Q: How can an antibody grip a site where exposed hydrophobic side chains on strands lie beside lysines and an acidic loop? The target is a DUF1653 domain-containing protein from the Patescibacteria group.

Target: MKSLEIGAVYRHYKGTKVKVLFEAIQSETKEHLVIYMHLEDGIIWARPKHMFLENIILDGKEIERFEKIEQEILIKPR

Starting Fv: VH: QVQLVQSGAEVKKPGSSVKVSCKASGYTFNIRMISWVRQAPGQGLEWIGGIQPLLEFANYNAKFQGRVTITVDKSTTTAYMELSSLRSEDTAVYFCARIGGRYGGTGMDVWGQGTTVTVSS VL: DIQMTQSPSSLSASVGDRVTITCKASQSISSLLAWYQQKPGKAPKFLIYAASNRASGVPDRFSGSGSGTDFTLTISSLQPEDFATYFCQQRNDLPLTFGQGTKLEIK

Predicted structure:
Amino acid sequence: MKSLEIGAVYRHYKGTKVKVLFEAIQSETKEHLVIYMHLEDGIIWARPKHMFLENIILDGKEIERFEKIEQEILIKPR
Amino acid sequence: QVQLVQSGAEVKKPGSSVKVSCKASGYTFNIRMISWVRQAPGQGLEWIGGIQPLLEFANYNAKFQGRVTITVDKSTTTAYMELSSLRSEDTAVYFCARIGGRYGGTGMDVWGQGTTVTVSS
Amino acid sequence: DIQMTQSPSSLSASVGDRVTITCKASQSISSLLAWYQQKPGKAPKFLIYAASNRASGVPDRFSGSGSGTDFTLTISSLQPEDFATYFCQQRNDLPLTFGQGTKLEIK
């Protein structure tokens, strides 16, 4: 099973980029969630960890839903 | 009604800095990114950077090479953009804009009125 | 950086004309493209998002289409208030980038 890297940037298979902020546990279901931010609009989302890390089938090919990448960030957050 | 109101025009000398403010009202400030975009006279639009106010997380266009700092004051719902080491080619109208959309996938849906910055000797 | 190239840079048209403006991305941006209208001395106005969806309050004579690298803005029957400069903008990758603009003038 793939590991999640907190603070890393991932590319969604449709091309958008997200920054993983942290993990959380859904209090009712006990499901592990990934909390992440879309880099282009700053919206914070939650998604089940297994869905974040899974591979999907696109056009008959198995690809990562979110692929870890290097993102150049020239100025650190304040 | 959603509104972004910017500070007034500035005339600056080369080598100095400018800080433009953008006061937001009419929506939940903390959850929407504010972007900064400039337009030189007779030219197109250029993205400078943006900030997620809740986290105070900023990202920047590498073109500005560490000359820009984007910040927020959450208590006054105001964003700021400071550009240092000004040159004549930094002469432009500077806009702030809110990123819209409930689920992402939209664009800069509300813009400030613009702040003219003129850099001359 | 993703380069956005608009065509034409300017065009002249008459009220009632059908006008088409194109925008080409240097790499695929899926459908992550917006269009803006800007009049002299004003901030840009949000027009189209996700390539084909009209923003709130935008007349239905404005339509957008395309995906991947090639995108089109169409104004089906030009009105006097439509004479302006139009910009496309991609949101697929940072830095966000705009096309150079298309100035639409009265003939």
């Amino acid at each position: 099973m793939k590991s999640l890297e907190i603070g890393a940037v991932y590319r969604h298979y449709k091309g958008t980029k997200v920054k993983v902020l942290f993990e959380a546990i859904q209090s009712e279901t006990k499901e592990h969630l990934v909390i992440y931010m879309h880099l282009e609009d700053g919206i914070i989302w939650a998604r089940p960890k297994h869905m974040f890390l899974e591979n999907i089938i696109l056009d008959g090919k198995e690809i990562e839903r979110f692929e870890k990448i290097e993102q150049e960030i020239l100025i650190k957050p304040r | 009604q959603v509104q972004l109101v910017q500070s007034g025009a500035e005339v600056k000398k080369p080598g100095s800095s400018v800080k433009v403010s953008c006061k937001a009202s009419g929506y939940t400030f903390n959850i929407r990114m504010i972007s900064w975009v400039r337009q030189a006279p007779g030219q197109g639009l250029e993205w400078i950077g943006g900030i997620q106010p809740l986290l105070e997380f900023a990202n920047y266009n590498a073109k500005f090479q560490g000359r820009v700092t984007i910040t927020v004051d959450k208590s006054t719902t105001t964003a700021y953009m400071e550009l240092s080491s000004l040159r004549s080619e930094d002469t432009a109208v500077y806009f702030c804009a809110r990123i819209g959309g409930r689920y992402g996938g939209t664009g800069m849906d509300v813009w400030g009125q613009g702040t003219t910055v003129t850099v001359s000797s | 950086d993703i380069q956005m190239t608009q065509s034409p840079s300017s065009l002249s048209a008459s009220v009632g004309d059908r006008v088409t403006i194109t925008c080409k991305a240097s790499q695929s941006i899926s459908s992550l493209l917006a269009w803006y209208q800007q009049k002299p001395g004003k901030a840009p106005k949000f027009l189209i998002y996700a390539a084909s969806n009209r923003a709130s309050g935008v007349p239905d004579r404005f339509s957008g289409s395309g995906s991947g690298t090639d995108f089109t803005l169409t104004i089906s029957s030009l009105q006097p208030e439509d004479f302006a400069t139009y910009f496309c903008q991609q949101r697929n990758d940072l830095p966000l980038t705009f096309g150079q603009g298309t100035k639409l003038e009265i003939k």

A: It has to cover nonpolar surface without stranding charged groups away from water. All structures and binding effects here are predictions from modelled interfaces, not measurements. Numbering is sequential along each chain; antibody residues are marked VH or VL, and unmarked residues are the target's.

Q: What do VH Q52W and VL N92E do?

A: The starting Fv has no reliable pose, so its contacts are unknown. The pair is predicted to weaken binding relative to this parent. The variant cannot be placed either, leaving the cause open.

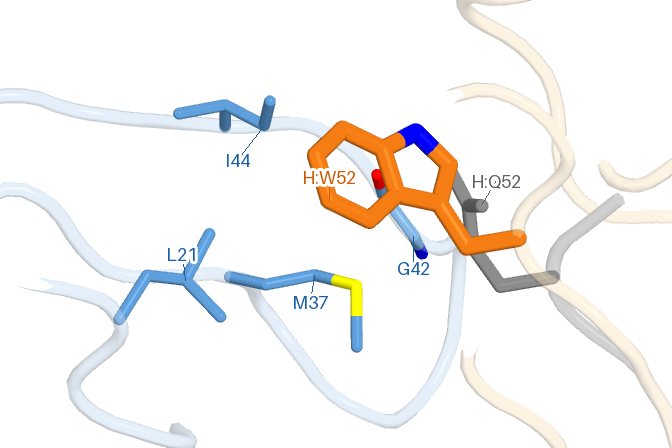
VH Q52W near target Met37 and Gly42, with the old side chain gray, the new one orange and target residues blue. Here and below, any dashes link polar atoms that lie close in one sampled model; only those that persist from model to model count as bonds in the text.

Q: And VH F57W with VL S30Q?

A: Predicted binding is about unchanged, and the parent stays. VH Trp57 lies against Lys19, Met37 and Ile75, and VL Gln30 hydrogen-bonds to the Lys14 backbone, without evident benefit.

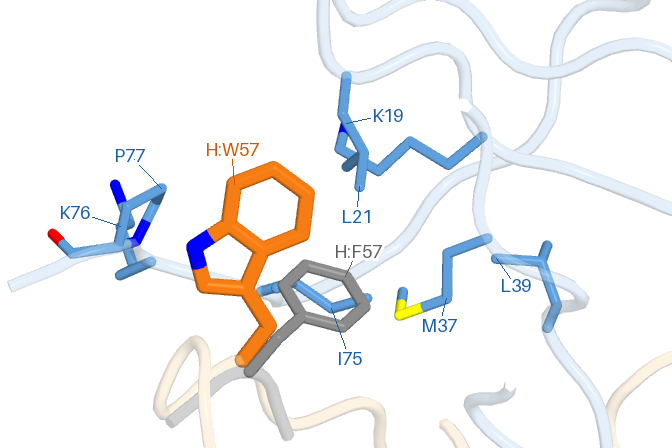
VH F57W with target Lys19, Met37 and Ile75.

Q: What about VH I99L and VL L96V?

A: These conservative substitutions are predicted to weaken binding. With no dependable pose before or after, contacts cannot say why.

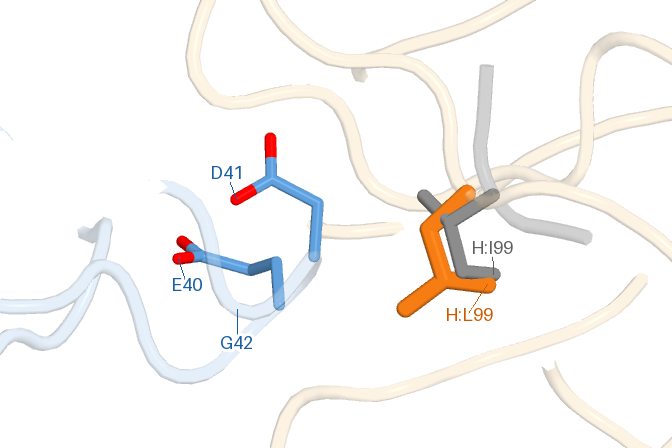
VH I99L beside target Glu40, Asp41 and Gly42.

Q: How does VH I31N with VH R102I fare?

A: This variant is predicted to strengthen binding and becomes the parent. In CDR-H3, VH Ile102 rests on Ile43 and Trp45, while VH Asn31 makes no lasting contact. That nonpolar patch probably suits isoleucine better than arginine, though neither substitution is tested alone.

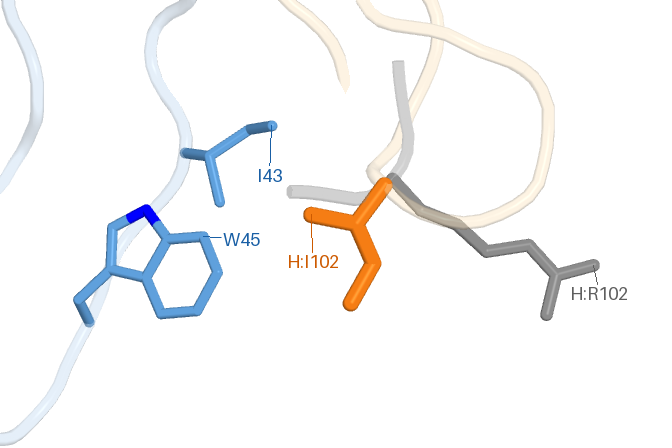
VH R102I with target Ile43 and Trp45.

Q: What follows from VH F57R and VH G100L?

A: VH Phe57 in CDR-H2 covers Lys19, Met37 and Leu39, and VH Gly100 grazes Ile43. The pair is predicted to weaken binding greatly, and the pose becomes uncertain. Arginine may repel Lys19, or leucine may distort CDR-H3.

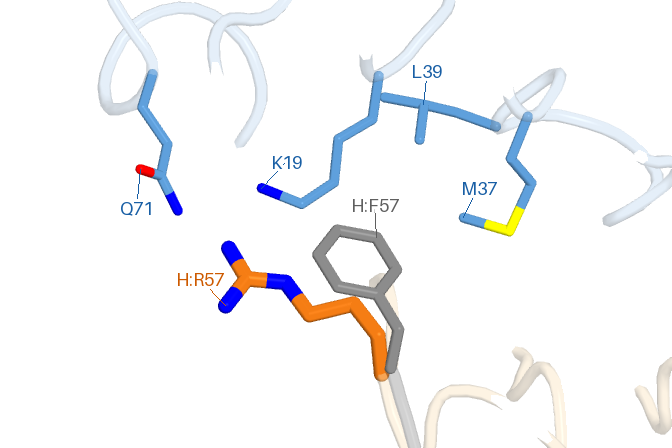
VH F57R overlaid on the parent's pose, near target Lys19, Met37 and Leu39.

Q: And VH N59R with VL D93N?

A: VH Asn59 hydrogen-bonds to the Leu39 backbone; VL Asp93 in CDR-L3 forms a salt bridge with Lys17, though close to acidic Glu40. Replacing both is predicted to weaken binding. No clear pose remains, perhaps because both polar links are disrupted.

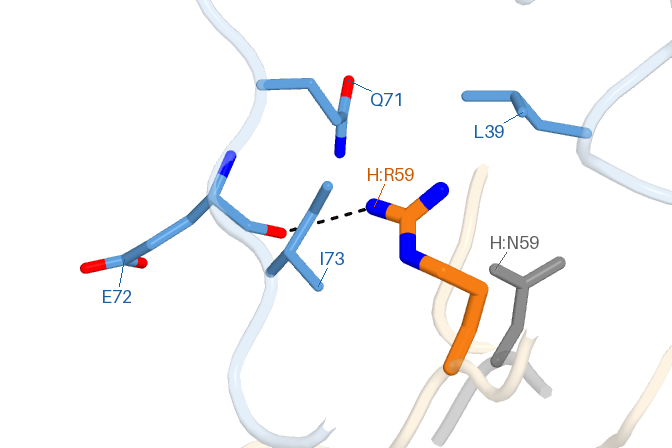
VH N59R with target Leu39, Gln71 and Ile73.

Q: What about VH P53L and VL D93E?

A: VH Pro53 has no consistent contact, while VL Asp93 pairs with Lys17. The variant is predicted to weaken binding sharply and cannot be placed reliably. Proline may shape CDR-H2, and glutamate may keep the charge but misplace it.

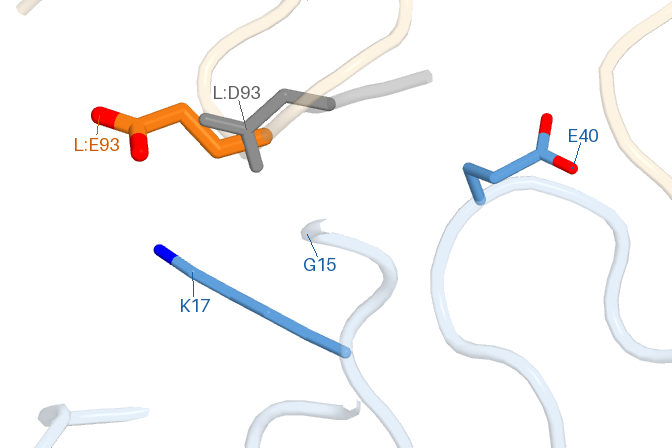
VL D93E near target Lys17 and Glu40.

Q: How do VH F57S and VL L94I compare?

A: VH Phe57 covers its patch around Met37, and VL Leu94 sits against Leu39 and Glu40. Predicted binding hardly moves, so the parent is kept. VH Ser57 only brushes Lys19 and Met37, but VL Ile94 retains both neighbours and adds a backbone hydrogen bond to Lys17. Gains along CDR-L3 may offset the lost packing.

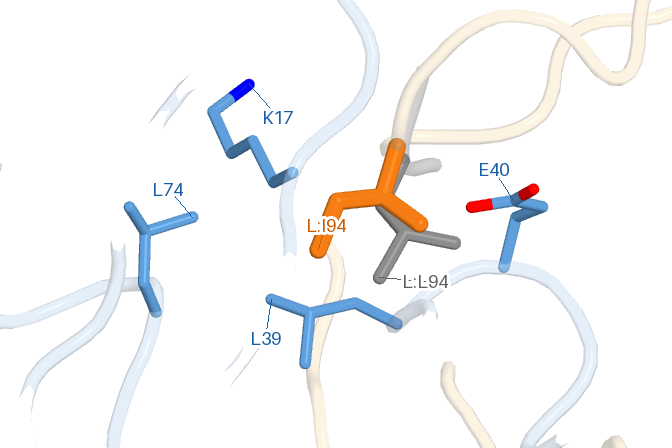
VL L94I with target Lys17, Leu39 and Glu40.

Q: What happens with VH M33N and VL R91N?

A: VH Met33 in CDR-H1 lies over Asp41 and Gly42, and VL Arg91 hydrogen-bonds to the Glu40 backbone. The substitutions are predicted to weaken binding. The pose is unresolved; asparagines may be too short to reach the acidic loop.

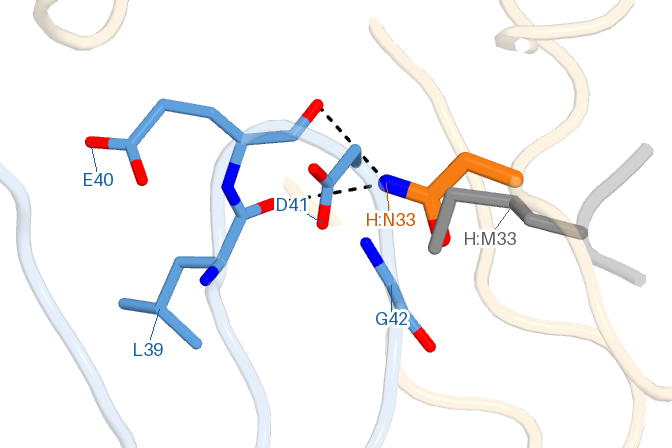
VH M33N beside target Asp41 and Gly42.

Q: And VL N92H with VL L94V?

A: VL Asn92 skims Lys14, Gly15, Thr16 and Glu40, while VL Leu94 meets Leu39 and Glu40. This pair is predicted to weaken binding. Histidine's contacts remain faint, and valine touches Leu74 instead, suggesting that the lost packing matters.

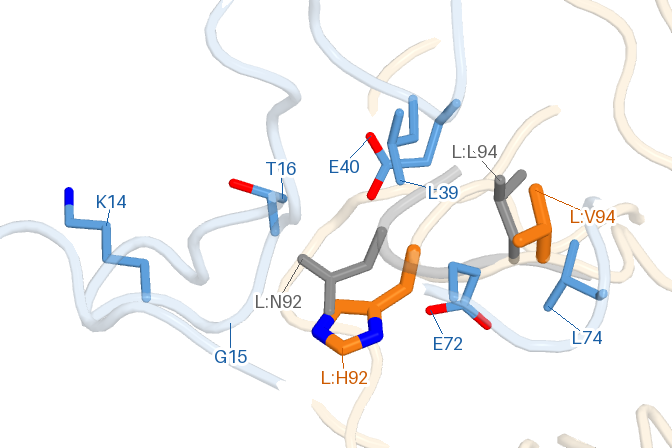
VL L94V and VL N92H with target Gly15, Leu39, Glu40 and Leu74.

Q: What of VH I102P and VL R91N?

A: VH Ile102 covers Ile43 and Trp45, and VL Arg91 holds the Glu40 backbone. Changing them is predicted to weaken binding. Both new residues make only glancing contact with those partners, probably for lack of reach.

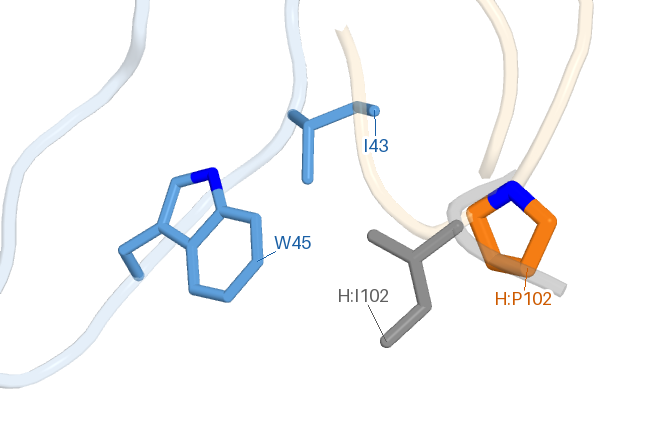
VH I102P with target Ile43 and Trp45.

Q: How about VH L55V and VL N92F?

A: VH Leu55 contacts Leu21 and Met37; VL Asn92 only skims the surface. The variant is predicted to strengthen binding and is the new parent. VH Val55 keeps just Leu21, while VL Phe92 settles onto Gly15 and Thr16. Glycine leaves backbone exposed for a flat ring to cover, a plausible gain, although valine may contribute.

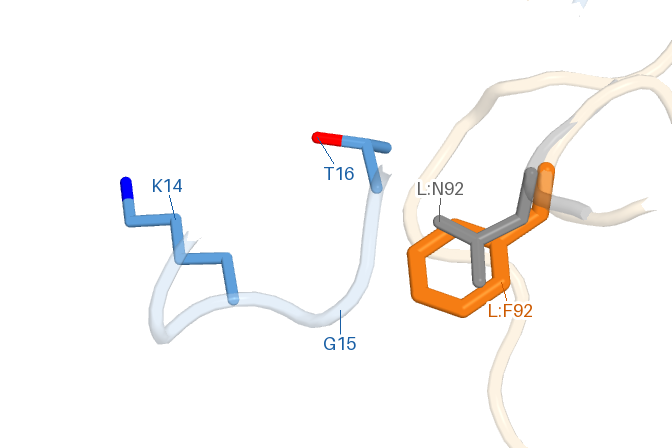
VL N92F near target Lys14, Gly15 and Thr16.

Q: What do VH R32Y and VH Q52N do?

A: VH Arg32 has no stable contact, but VH Gln52 fits against Met37 and Gly42 and hydrogen-bonds to the latter's backbone. The pair is predicted to weaken binding severely, leaving no trustworthy pose. The shorter amide may miss that bond, or tyrosine may disturb CDR-H1.

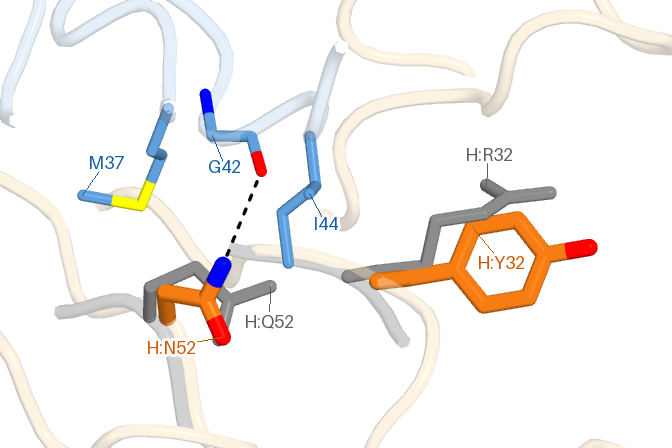
VH Q52N and VH R32Y with target Met37, Gly42 and Ile44.

Q: And VL L32V with VL L94D?

A: VL Leu32 in CDR-L1 grazes Thr16, and VL Leu94 leans on Leu39 and Glu40. This variant is predicted to weaken binding greatly. Neither new residue holds a contact, although VL Asp93 gains a salt bridge with Arg11. Aspartate probably fits poorly beside a leucine and another carboxylate.

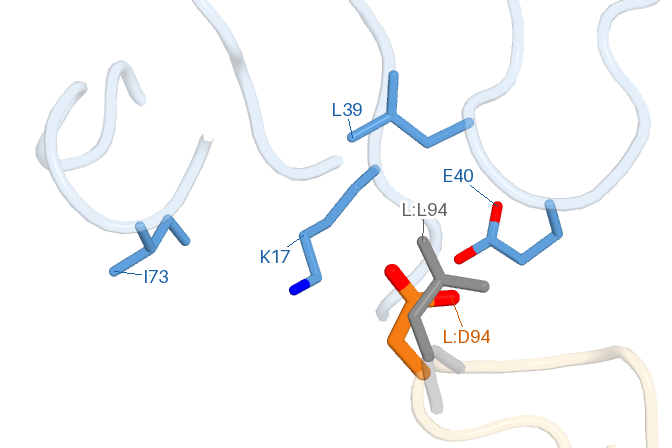
VL L94D near target Lys17, Leu39 and Glu40.

Q: What comes of VH F57I and VL L32K?

A: VH Phe57 spans Lys19, Met37 and Leu39, while VL Leu32 just reaches Thr16. The pair is predicted to strengthen binding, and both pass into the parent. VH Ile57 keeps Lys19 and Met37; VL Lys32 lies along Thr16 and forms a salt bridge with Glu40, which no longer sits close to VL Asp93. Better charge pairing is a likely reason, though it is not isolated.

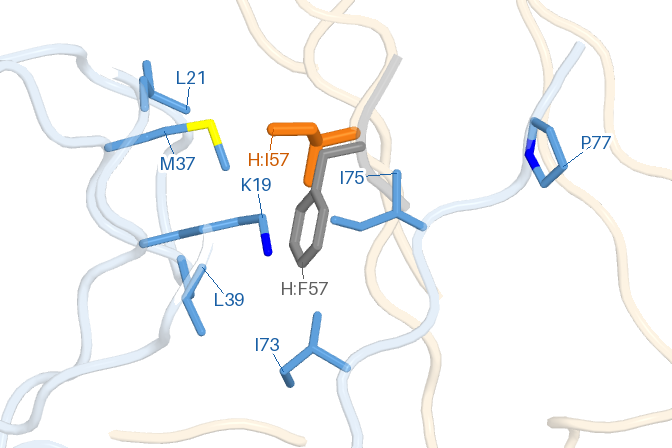
VH F57I with target Lys19, Met37 and Leu39.

Q: What about VH G100L and VH T106A?

A: VH Gly100 brushes Ile43, and VH Thr106 rests against Asp41. The substitutions are predicted to weaken binding. Leucine finds no steady partner, alanine scarcely reaches Asp41, and VH Ile102 loses Ile43 and Trp45, suggesting that CDR-H3 shifts.

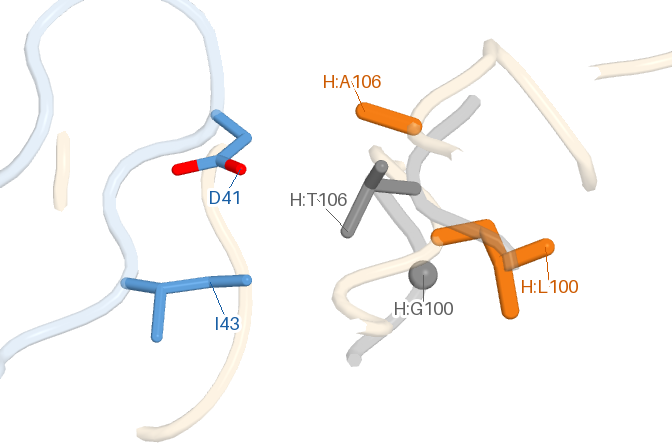
VH T106A and VH G100L near target Asp41 and Ile43.

Q: And VH N59D with VL F92Q?

A: VH Asn59 bonds to the Leu39 backbone, and VL Phe92 covers Gly15. The variant is predicted to weaken binding. Aspartate loses that hydrogen bond, perhaps because it cannot donate one, and VH Thr106 loses its packing against Asp41. VL Gln92 bonds to the Lys14 backbone, apparently too little compensation.

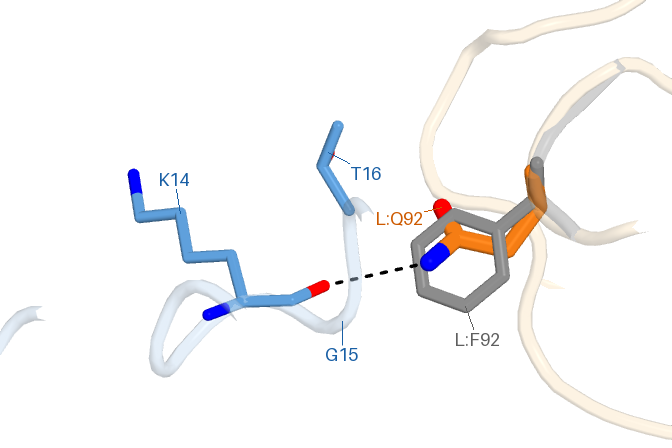
VL F92Q with target Lys14, Gly15 and Thr16.

Q: Which design is best overall?

A: The parent carrying VH I31N, L55V, F57I and R102I with VL L32K and N92F. It is predicted to bind far more strongly than the start, with moderate confidence in its interface.

Final Fv: VH: QVQLVQSGAEVKKPGSSVKVSCKASGYTFNNRMISWVRQAPGQGLEWIGGIQPLVEIANYNAKFQGRVTITVDKSTTTAYMELSSLRSEDTAVYFCARIGGIYGGTGMDVWGQGTTVTVSS VL: DIQMTQSPSSLSASVGDRVTITCKASQSISSKLAWYQQKPGKAPKFLIYAASNRASGVPDRFSGSGSGTDFTLTISSLQPEDFATYFCQQRFDLPLTFGQGTKLEIK

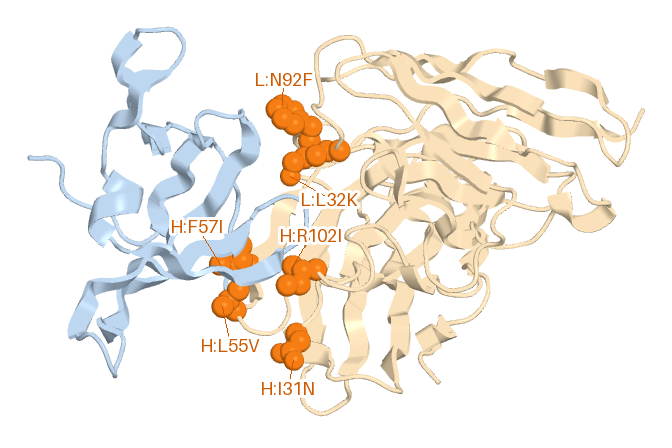
The final complex, with the target pale blue, the Fv pale orange and side chains that differ from the start as orange spheres.

Q: What does this target want from a binder?

A: The predictions favor nonpolar cover from VH Ile102 over Ile43 and Trp45, VL Phe92 over Gly15, VH Met33 over Asp41 and Gly42, and leucine or perhaps isoleucine at VL 94 against Leu39. VH 57 appears more tolerant, with isoleucine retained.

They also favor polar groups of suitable reach: VH Gln52, VH Asn59 and VL Arg91 bond to backbone in and beside the acidic loop, while VL Lys32 and VL Asp93 pair with Glu40 and Lys17.

Since substitutions come in pairs, individual roles remain inferences. Still, the predictions argue against shortening those polar side chains, placing aspartate at VH 59 or VL 94, putting arginine at VH 57, or replacing VH Gly100 with a bulky residue.